Biochemist: The target is uracil-DNA glycosylase, with this sequence: MSNVCRWYDQTSGMKRAWDKGLLAKAWIDNYCLNGGKNCVRKRRFETEGYVSPDYVLPDGTVDEKLKEARDKGIF

The starting binder is an antibody Fv: VH: QVQLQESGPGLVKPSQTLSLTCSFSGFSLSSDDFVAGWIRQPSGKGLEWLAHIASSGKTFYNPSLKSRLTISKDTSKNQVSLKITSVTAADTAVYFCAHSGSTPPLLAYWGQGTLVTVSS VL: DIQMTQSTSSLSASVGDRVTITCRASQSVYYILNWYQQKPGKAVKLLIYYANYLQSGVPSRFSGSGSGTDYTLTISSLQQEDFATYFCQQYLRLRLTFGQGTKLEIK

How does it sit on the target?

Structural biologist: Every structure and outcome here is predicted, not measured. Numbering runs sequentially along the target, heavy chain (HC) and light chain (LC).

In CDR-H3, HC Ser102 and Thr103 hydrogen-bond to target Asp9, while HC Pro104 rests against target Trp7 and Phe45. HC Phe60 joins CDR-L1 and CDR-L3 along the target loop from Gly49 to Pro53. LC Tyr31, Tyr50 and Tyr53 meet a charged target patch that includes Arg16, Asp54, Arg70 and Asp71.

Biochemist: With that as the parent, is it gain, loss or no change from LC Tyr50Trp plus LC Leu94Gln?

Structural biologist: A large predicted loss. In the parent, LC Tyr50 hydrogen-bonds to the backbone of target Asp54, and LC Leu94 lies against target Gly49. The variant cannot be placed reliably, so its contacts are unknown, and either the larger ring or the added polarity could be responsible.

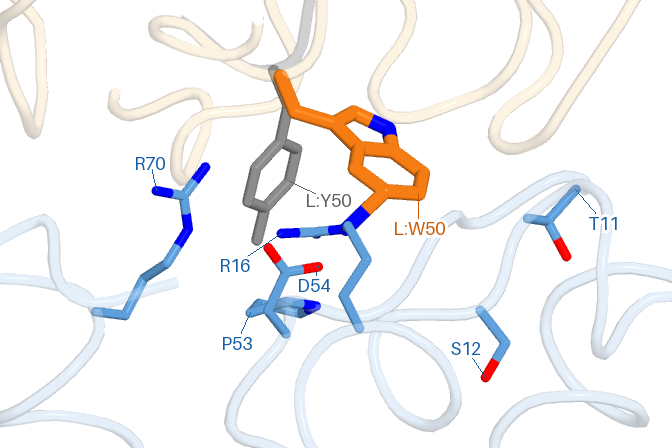
LC Tyr50Trp near target Asp54 and Arg70, with the old side chain gray, the new one orange and target residues blue. Each close-up shows one of several predicted models, with close polar atoms joined by dashes; a bond that most other predictions lack is treated as absent in the text.

Biochemist: Would you expect LC Leu94Asn alone to help engagement?

Structural biologist: No, it should hinder it severely. Again no trustworthy binding arrangement emerges. Target Gly49 has no side chain, and I infer that leucine covers its backbone better than a small polar amide can.

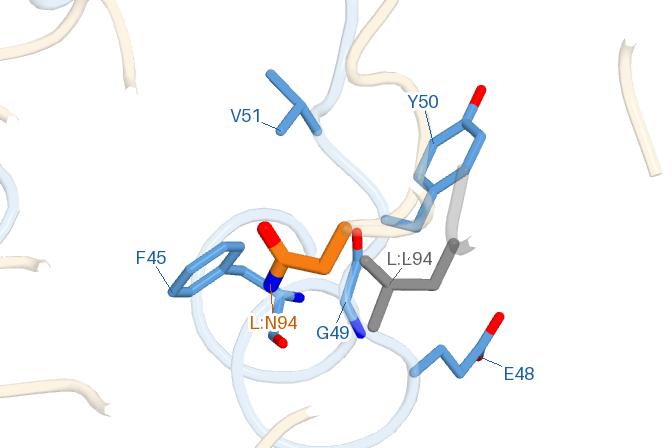
LC Leu94Asn near target Gly49 and Tyr50, with the variant laid onto the parent's pose.

Biochemist: Any binding benefit from HC Ala54Leu?

Structural biologist: Yes, a large predicted benefit. Alanine makes no consistent contact from this CDR-H2 position, whereas leucine reaches Phe45 and Glu46 on a target helix, probably burying more nonpolar surface. HC Phe60 also picks up target Thr47, although LC Arg93 leaves target Tyr50. This variant becomes the parent.

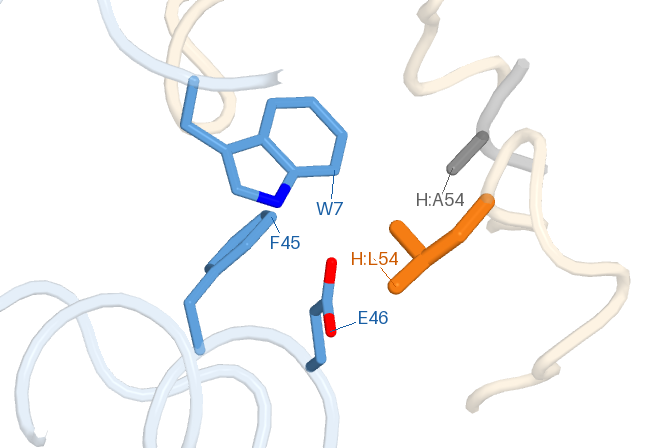
HC Ala54Leu beside target Trp7, Phe45 and Glu46.

Biochemist: Does HC Ser55Trp with LC Tyr53Arg weaken or strengthen the grip?

Structural biologist: Neither, the modelled grip is essentially unchanged. HC Trp55 trades a hydrogen bond to target Arg6 for packing against Trp7 and Glu46. LC Arg53 loses target Phe75 and forms a salt bridge with target Asp54, but sits near the target's positive Arg16 and Arg70. The gains and costs may cancel, and the parent stays.

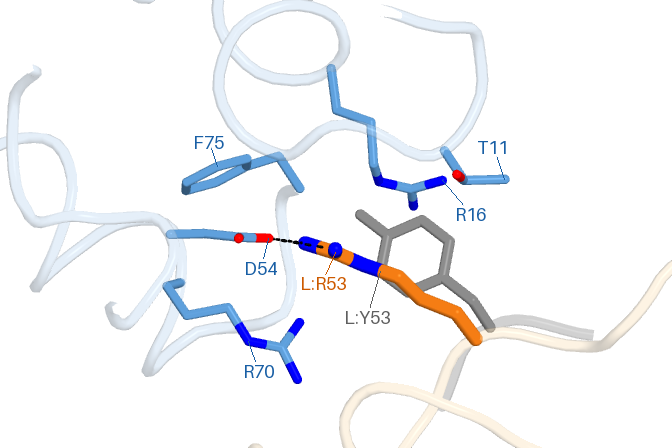
LC Tyr53Arg among target Arg16, Asp54, Arg70 and Phe75.

Biochemist: Does the LC Tyr31Gly variant enhance binding?

Structural biologist: No, it reduces predicted binding. This CDR-L1 tyrosine lies against target Arg70 and Asp71 and hydrogen-bonds to the aspartate. Glycine, lacking a side chain, keeps none of that.

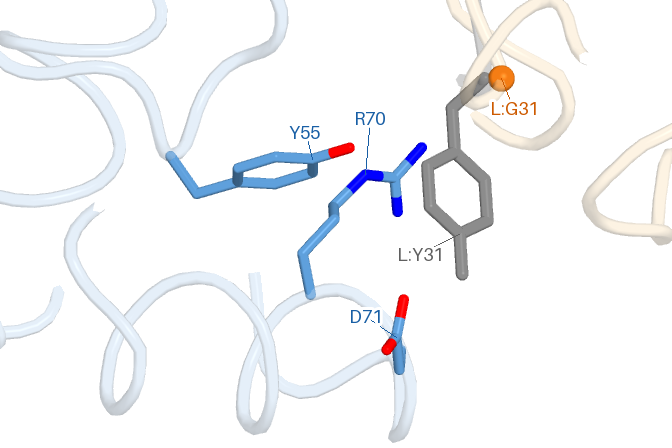
LC Tyr31Gly beside target Tyr55, Arg70 and Asp71.

Biochemist: Gain, loss or no change from HC Ser55Gln plus LC Tyr31Arg?

Structural biologist: A large computed loss. HC Gln55 gives up the hydrogen bond to target Arg6. LC Arg31 loses target Asp71 and, while still touching target Arg70, brings a like charge beside it. Either mutation could contribute.

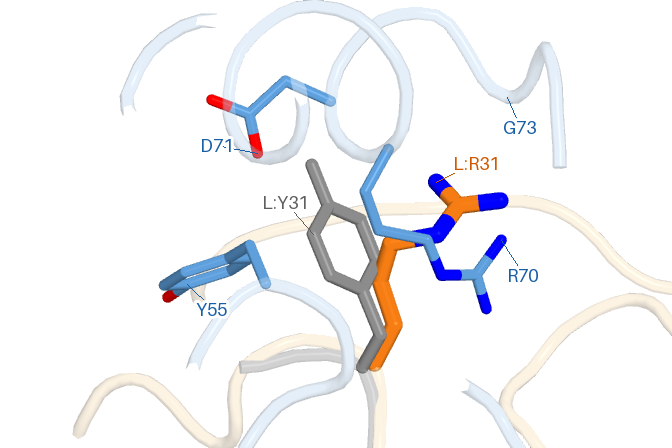
LC Tyr31Arg near target Arg70 and Asp71.

Biochemist: Would you expect HC Leu54Thr to help the binder engage?

Structural biologist: No, it should hinder engagement. The contacts with target Phe45 and Glu46 disappear, and HC Val35 loses target Trp7. New contacts between LC Tyr50 and target Thr11 apparently do not compensate. Like alanine, threonine seems too short to reach the helix.

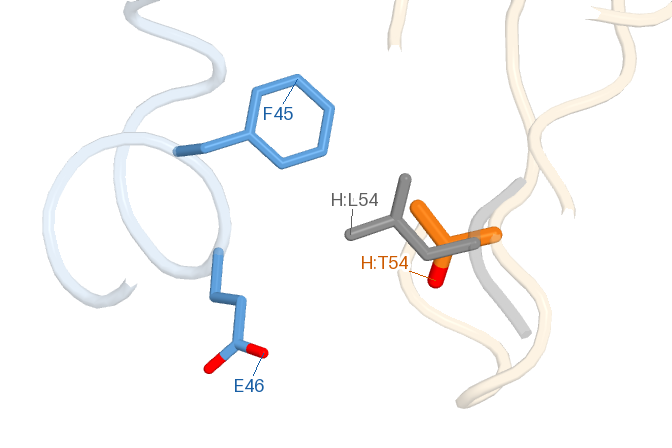
HC Leu54Thr with target Phe45 and Glu46.

Biochemist: Any benefit from HC Pro104Met?

Structural biologist: No benefit and no harm is predicted. Proline's packing against target Phe45 gives way to glancing contacts with Thr11 and Val51, and neighbouring HC Thr103 loses its hydrogen bond to target Thr11. The contacts don't explain why this is tolerated. The parent stays.

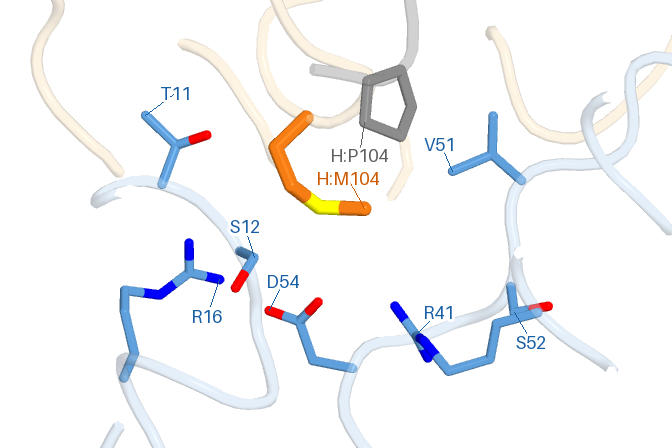
HC Pro104Met near target Thr11 and Val51, with the parent laid onto the variant's pose.

Biochemist: Do LC Tyr31Leu and LC Tyr50Phe together weaken or strengthen the grip?

Structural biologist: They weaken the predicted grip. LC Phe50 keeps the parent's packing against target Arg16 and its backbone hydrogen bond to target Arg70. LC Leu31 still touches that Arg70 but loses target Asp71. This points toward position 31, though the pair doesn't isolate it.

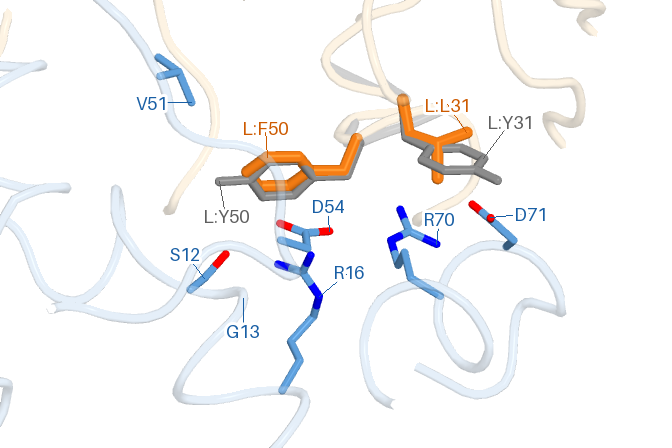
LC Tyr50Phe and LC Tyr31Leu with target Arg16, Arg70 and Asp71.

Biochemist: Does the LC Tyr50Asp variant enhance binding?

Structural biologist: Yes, it enhances modelled binding. In CDR-L2, packing against target Arg16 becomes a salt bridge, and the backbone hydrogen bond to target Arg70 survives. Target Asp54 is close enough to repel the new carboxylate, but the attraction seems to outweigh that. This is now the parent.

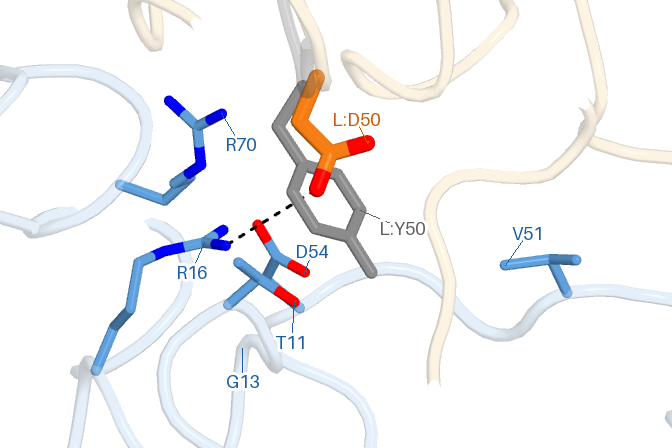
LC Tyr50Asp among target Arg16, Asp54 and Arg70.

Biochemist: Gain, loss or no change from LC Tyr31Asn?

Structural biologist: A predicted loss. Contact with target Arg70 remains, but both the packing and the hydrogen bond to target Asp71 go. Asparagine can donate hydrogen bonds, so what it lacks is probably tyrosine's reach.

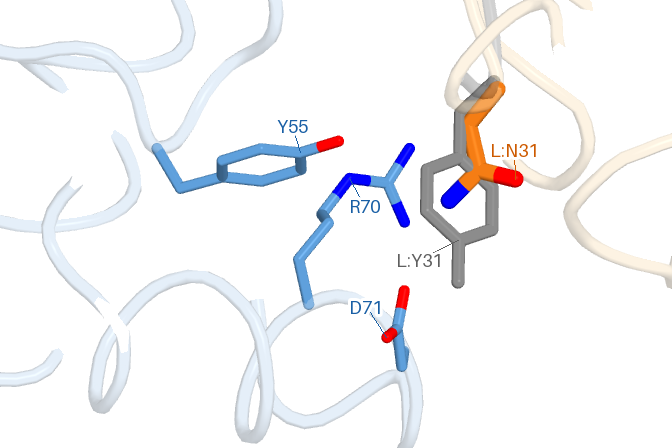
LC Tyr31Asn beside target Tyr55, Arg70 and Asp71.

Biochemist: Would you expect LC Ile32Glu with LC Tyr53Val to help?

Structural biologist: No, they should hinder engagement greatly. LC Glu32 keeps target Val51 but loses Pro53, and puts a charge against a nonpolar surface. LC Val53 only grazes target Arg16 and loses both packing and hydrogen bonding with target Phe75. LC Arg93 also ends up near the like charge of target Arg44. I can't apportion the damage.

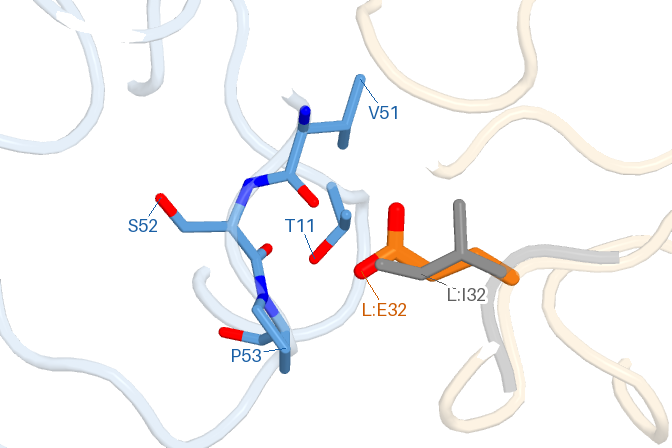
LC Ile32Glu near target Val51 and Pro53.

Biochemist: Any binding benefit from LC Tyr91Glu?

Structural biologist: None, it's a predicted liability. The CDR-L3 tyrosine rests on target Val51, which glutamate hardly brushes. A carboxylate is presumably a poor substitute for an aromatic ring beside a hydrophobic side chain.

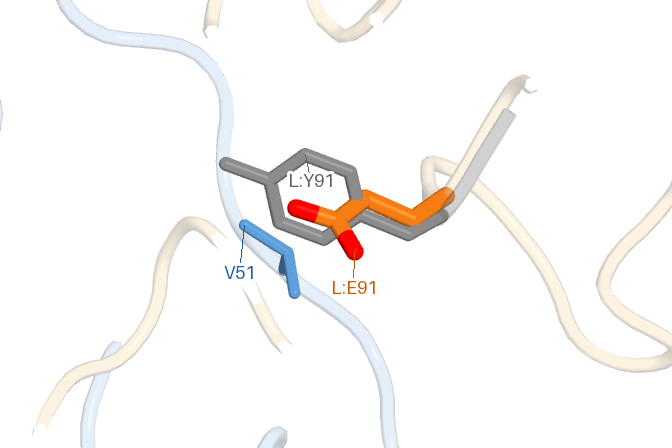
LC Tyr91Glu beside target Val51.

Biochemist: Does HC Phe60Leu with LC Leu94Phe weaken or strengthen the grip?

Structural biologist: It sharply weakens the computed grip. HC Phe60 spans target Thr47, Glu48 and Gly49, and leucine holds none of them. LC Phe94 still meets target Gly49. Losing the HC ring is the visible cost, but extra LC bulk may matter too.

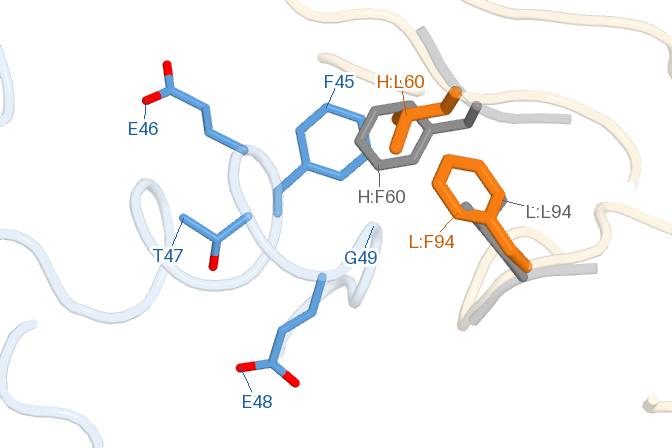
HC Phe60Leu and LC Leu94Phe near target Thr47, Glu48 and Gly49.

Biochemist: Does the HC Ser31Tyr variant enhance binding?

Structural biologist: No, predicted binding is about the same. Neither residue makes a lasting target contact from this CDR-H1 position, and the parent keeps serine.

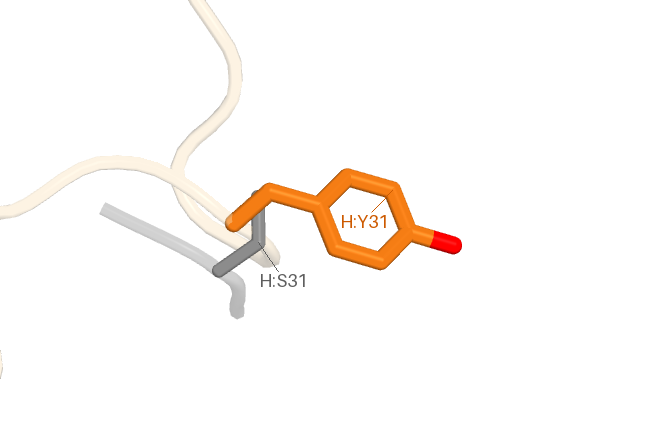
HC Ser31Tyr, with no target residue close enough to draw.

Biochemist: Gain, loss or no change from HC Pro104Gln plus LC Leu92Trp?

Structural biologist: A predicted gain. HC Gln104 gives up proline's contact with target Trp7 but keeps the backbone hydrogen bond to target Thr11. It packs against target Ser12 and Val51 and hydrogen-bonds to target Arg41, Asp54 and the Gly13 backbone. An amide both donates and accepts, which may suit these mixed partners.

LC Trp92 trades packing on target Tyr50 and a backbone hydrogen bond with target Val51 for contact with target Pro53, while HC Thr103 gains target Phe45. Neither mutation can be credited alone, and both enter the parent.

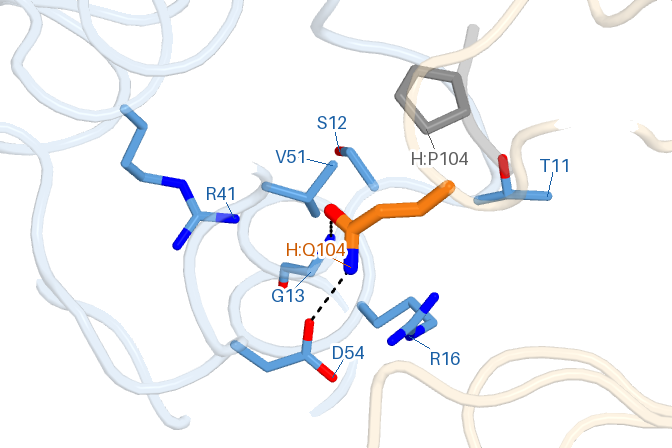
HC Pro104Gln among target Thr11, Gly13, Arg41 and Asp54.

Biochemist: Would you expect HC Asp33Asn to help engagement?

Structural biologist: No, modelled engagement seems unaffected. Packing against target Arg6 and Trp7 persists, and the salt bridge to that arginine becomes a hydrogen bond to its backbone, perhaps an even exchange. Aspartate stays.

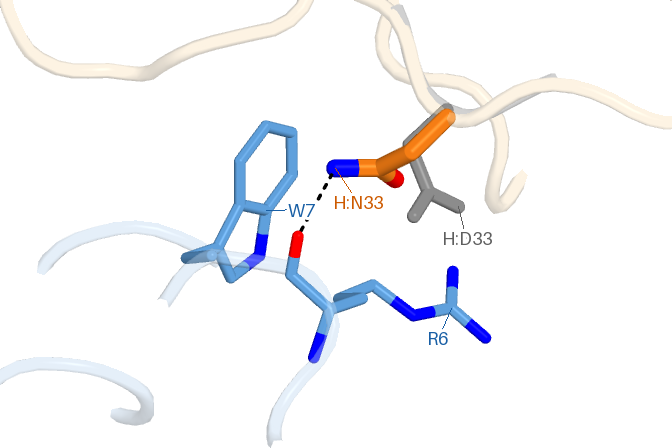
HC Asp33Asn beside target Arg6 and Trp7.

Biochemist: Which design ranks best overall?

Structural biologist: The one carrying HC Ala54Leu, HC Pro104Gln, LC Tyr50Asp and LC Leu92Trp. It is predicted to bind far better than the start, with a confidently modelled interface. Its sequence is: VH: QVQLQESGPGLVKPSQTLSLTCSFSGFSLSSDDFVAGWIRQPSGKGLEWLAHILSSGKTFYNPSLKSRLTISKDTSKNQVSLKITSVTAADTAVYFCAHSGSTQPLLAYWGQGTLVTVSS VL: DIQMTQSTSSLSASVGDRVTITCRASQSVYYILNWYQQKPGKAVKLLIYDANYLQSGVPSRFSGSGSGTDYTLTISSLQQEDFATYFCQQYWRLRLTFGQGTKLEIK

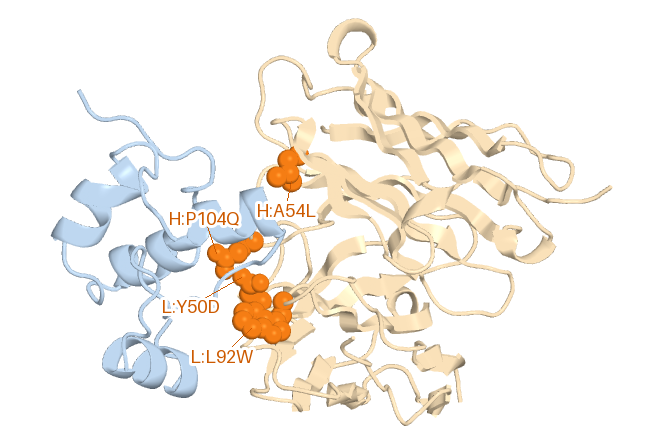
The whole final complex, with the target pale blue, the binder pale orange and side chains that differ from the start as orange spheres.

Biochemist: So what does this target want from a binder?

Structural biologist: The predictions favor a hydrophobic side chain at HC 54 long enough to reach target Phase45, an acid at LC 50 to pair with target Arg16, and tyrosine at LC 31, where every replacement loses target Asp71. Along the target's Gly49 to Pro53 loop, they favor nonpolar packing from LC Tyr91 and Leu94.

With evidence only from paired mutations, they also favor HC Phe60, LC Ile32 and LC Tyr53, and a hydrogen-bonding glutamine at HC 104 together with tryptophan at LC 92. HC 31 and 33 look more tolerant.

They argue against short side chains at HC 54, polar amides at LC 94, acids facing target Val51 and, more tentatively, a positive charge at LC 31 beside target Arg70.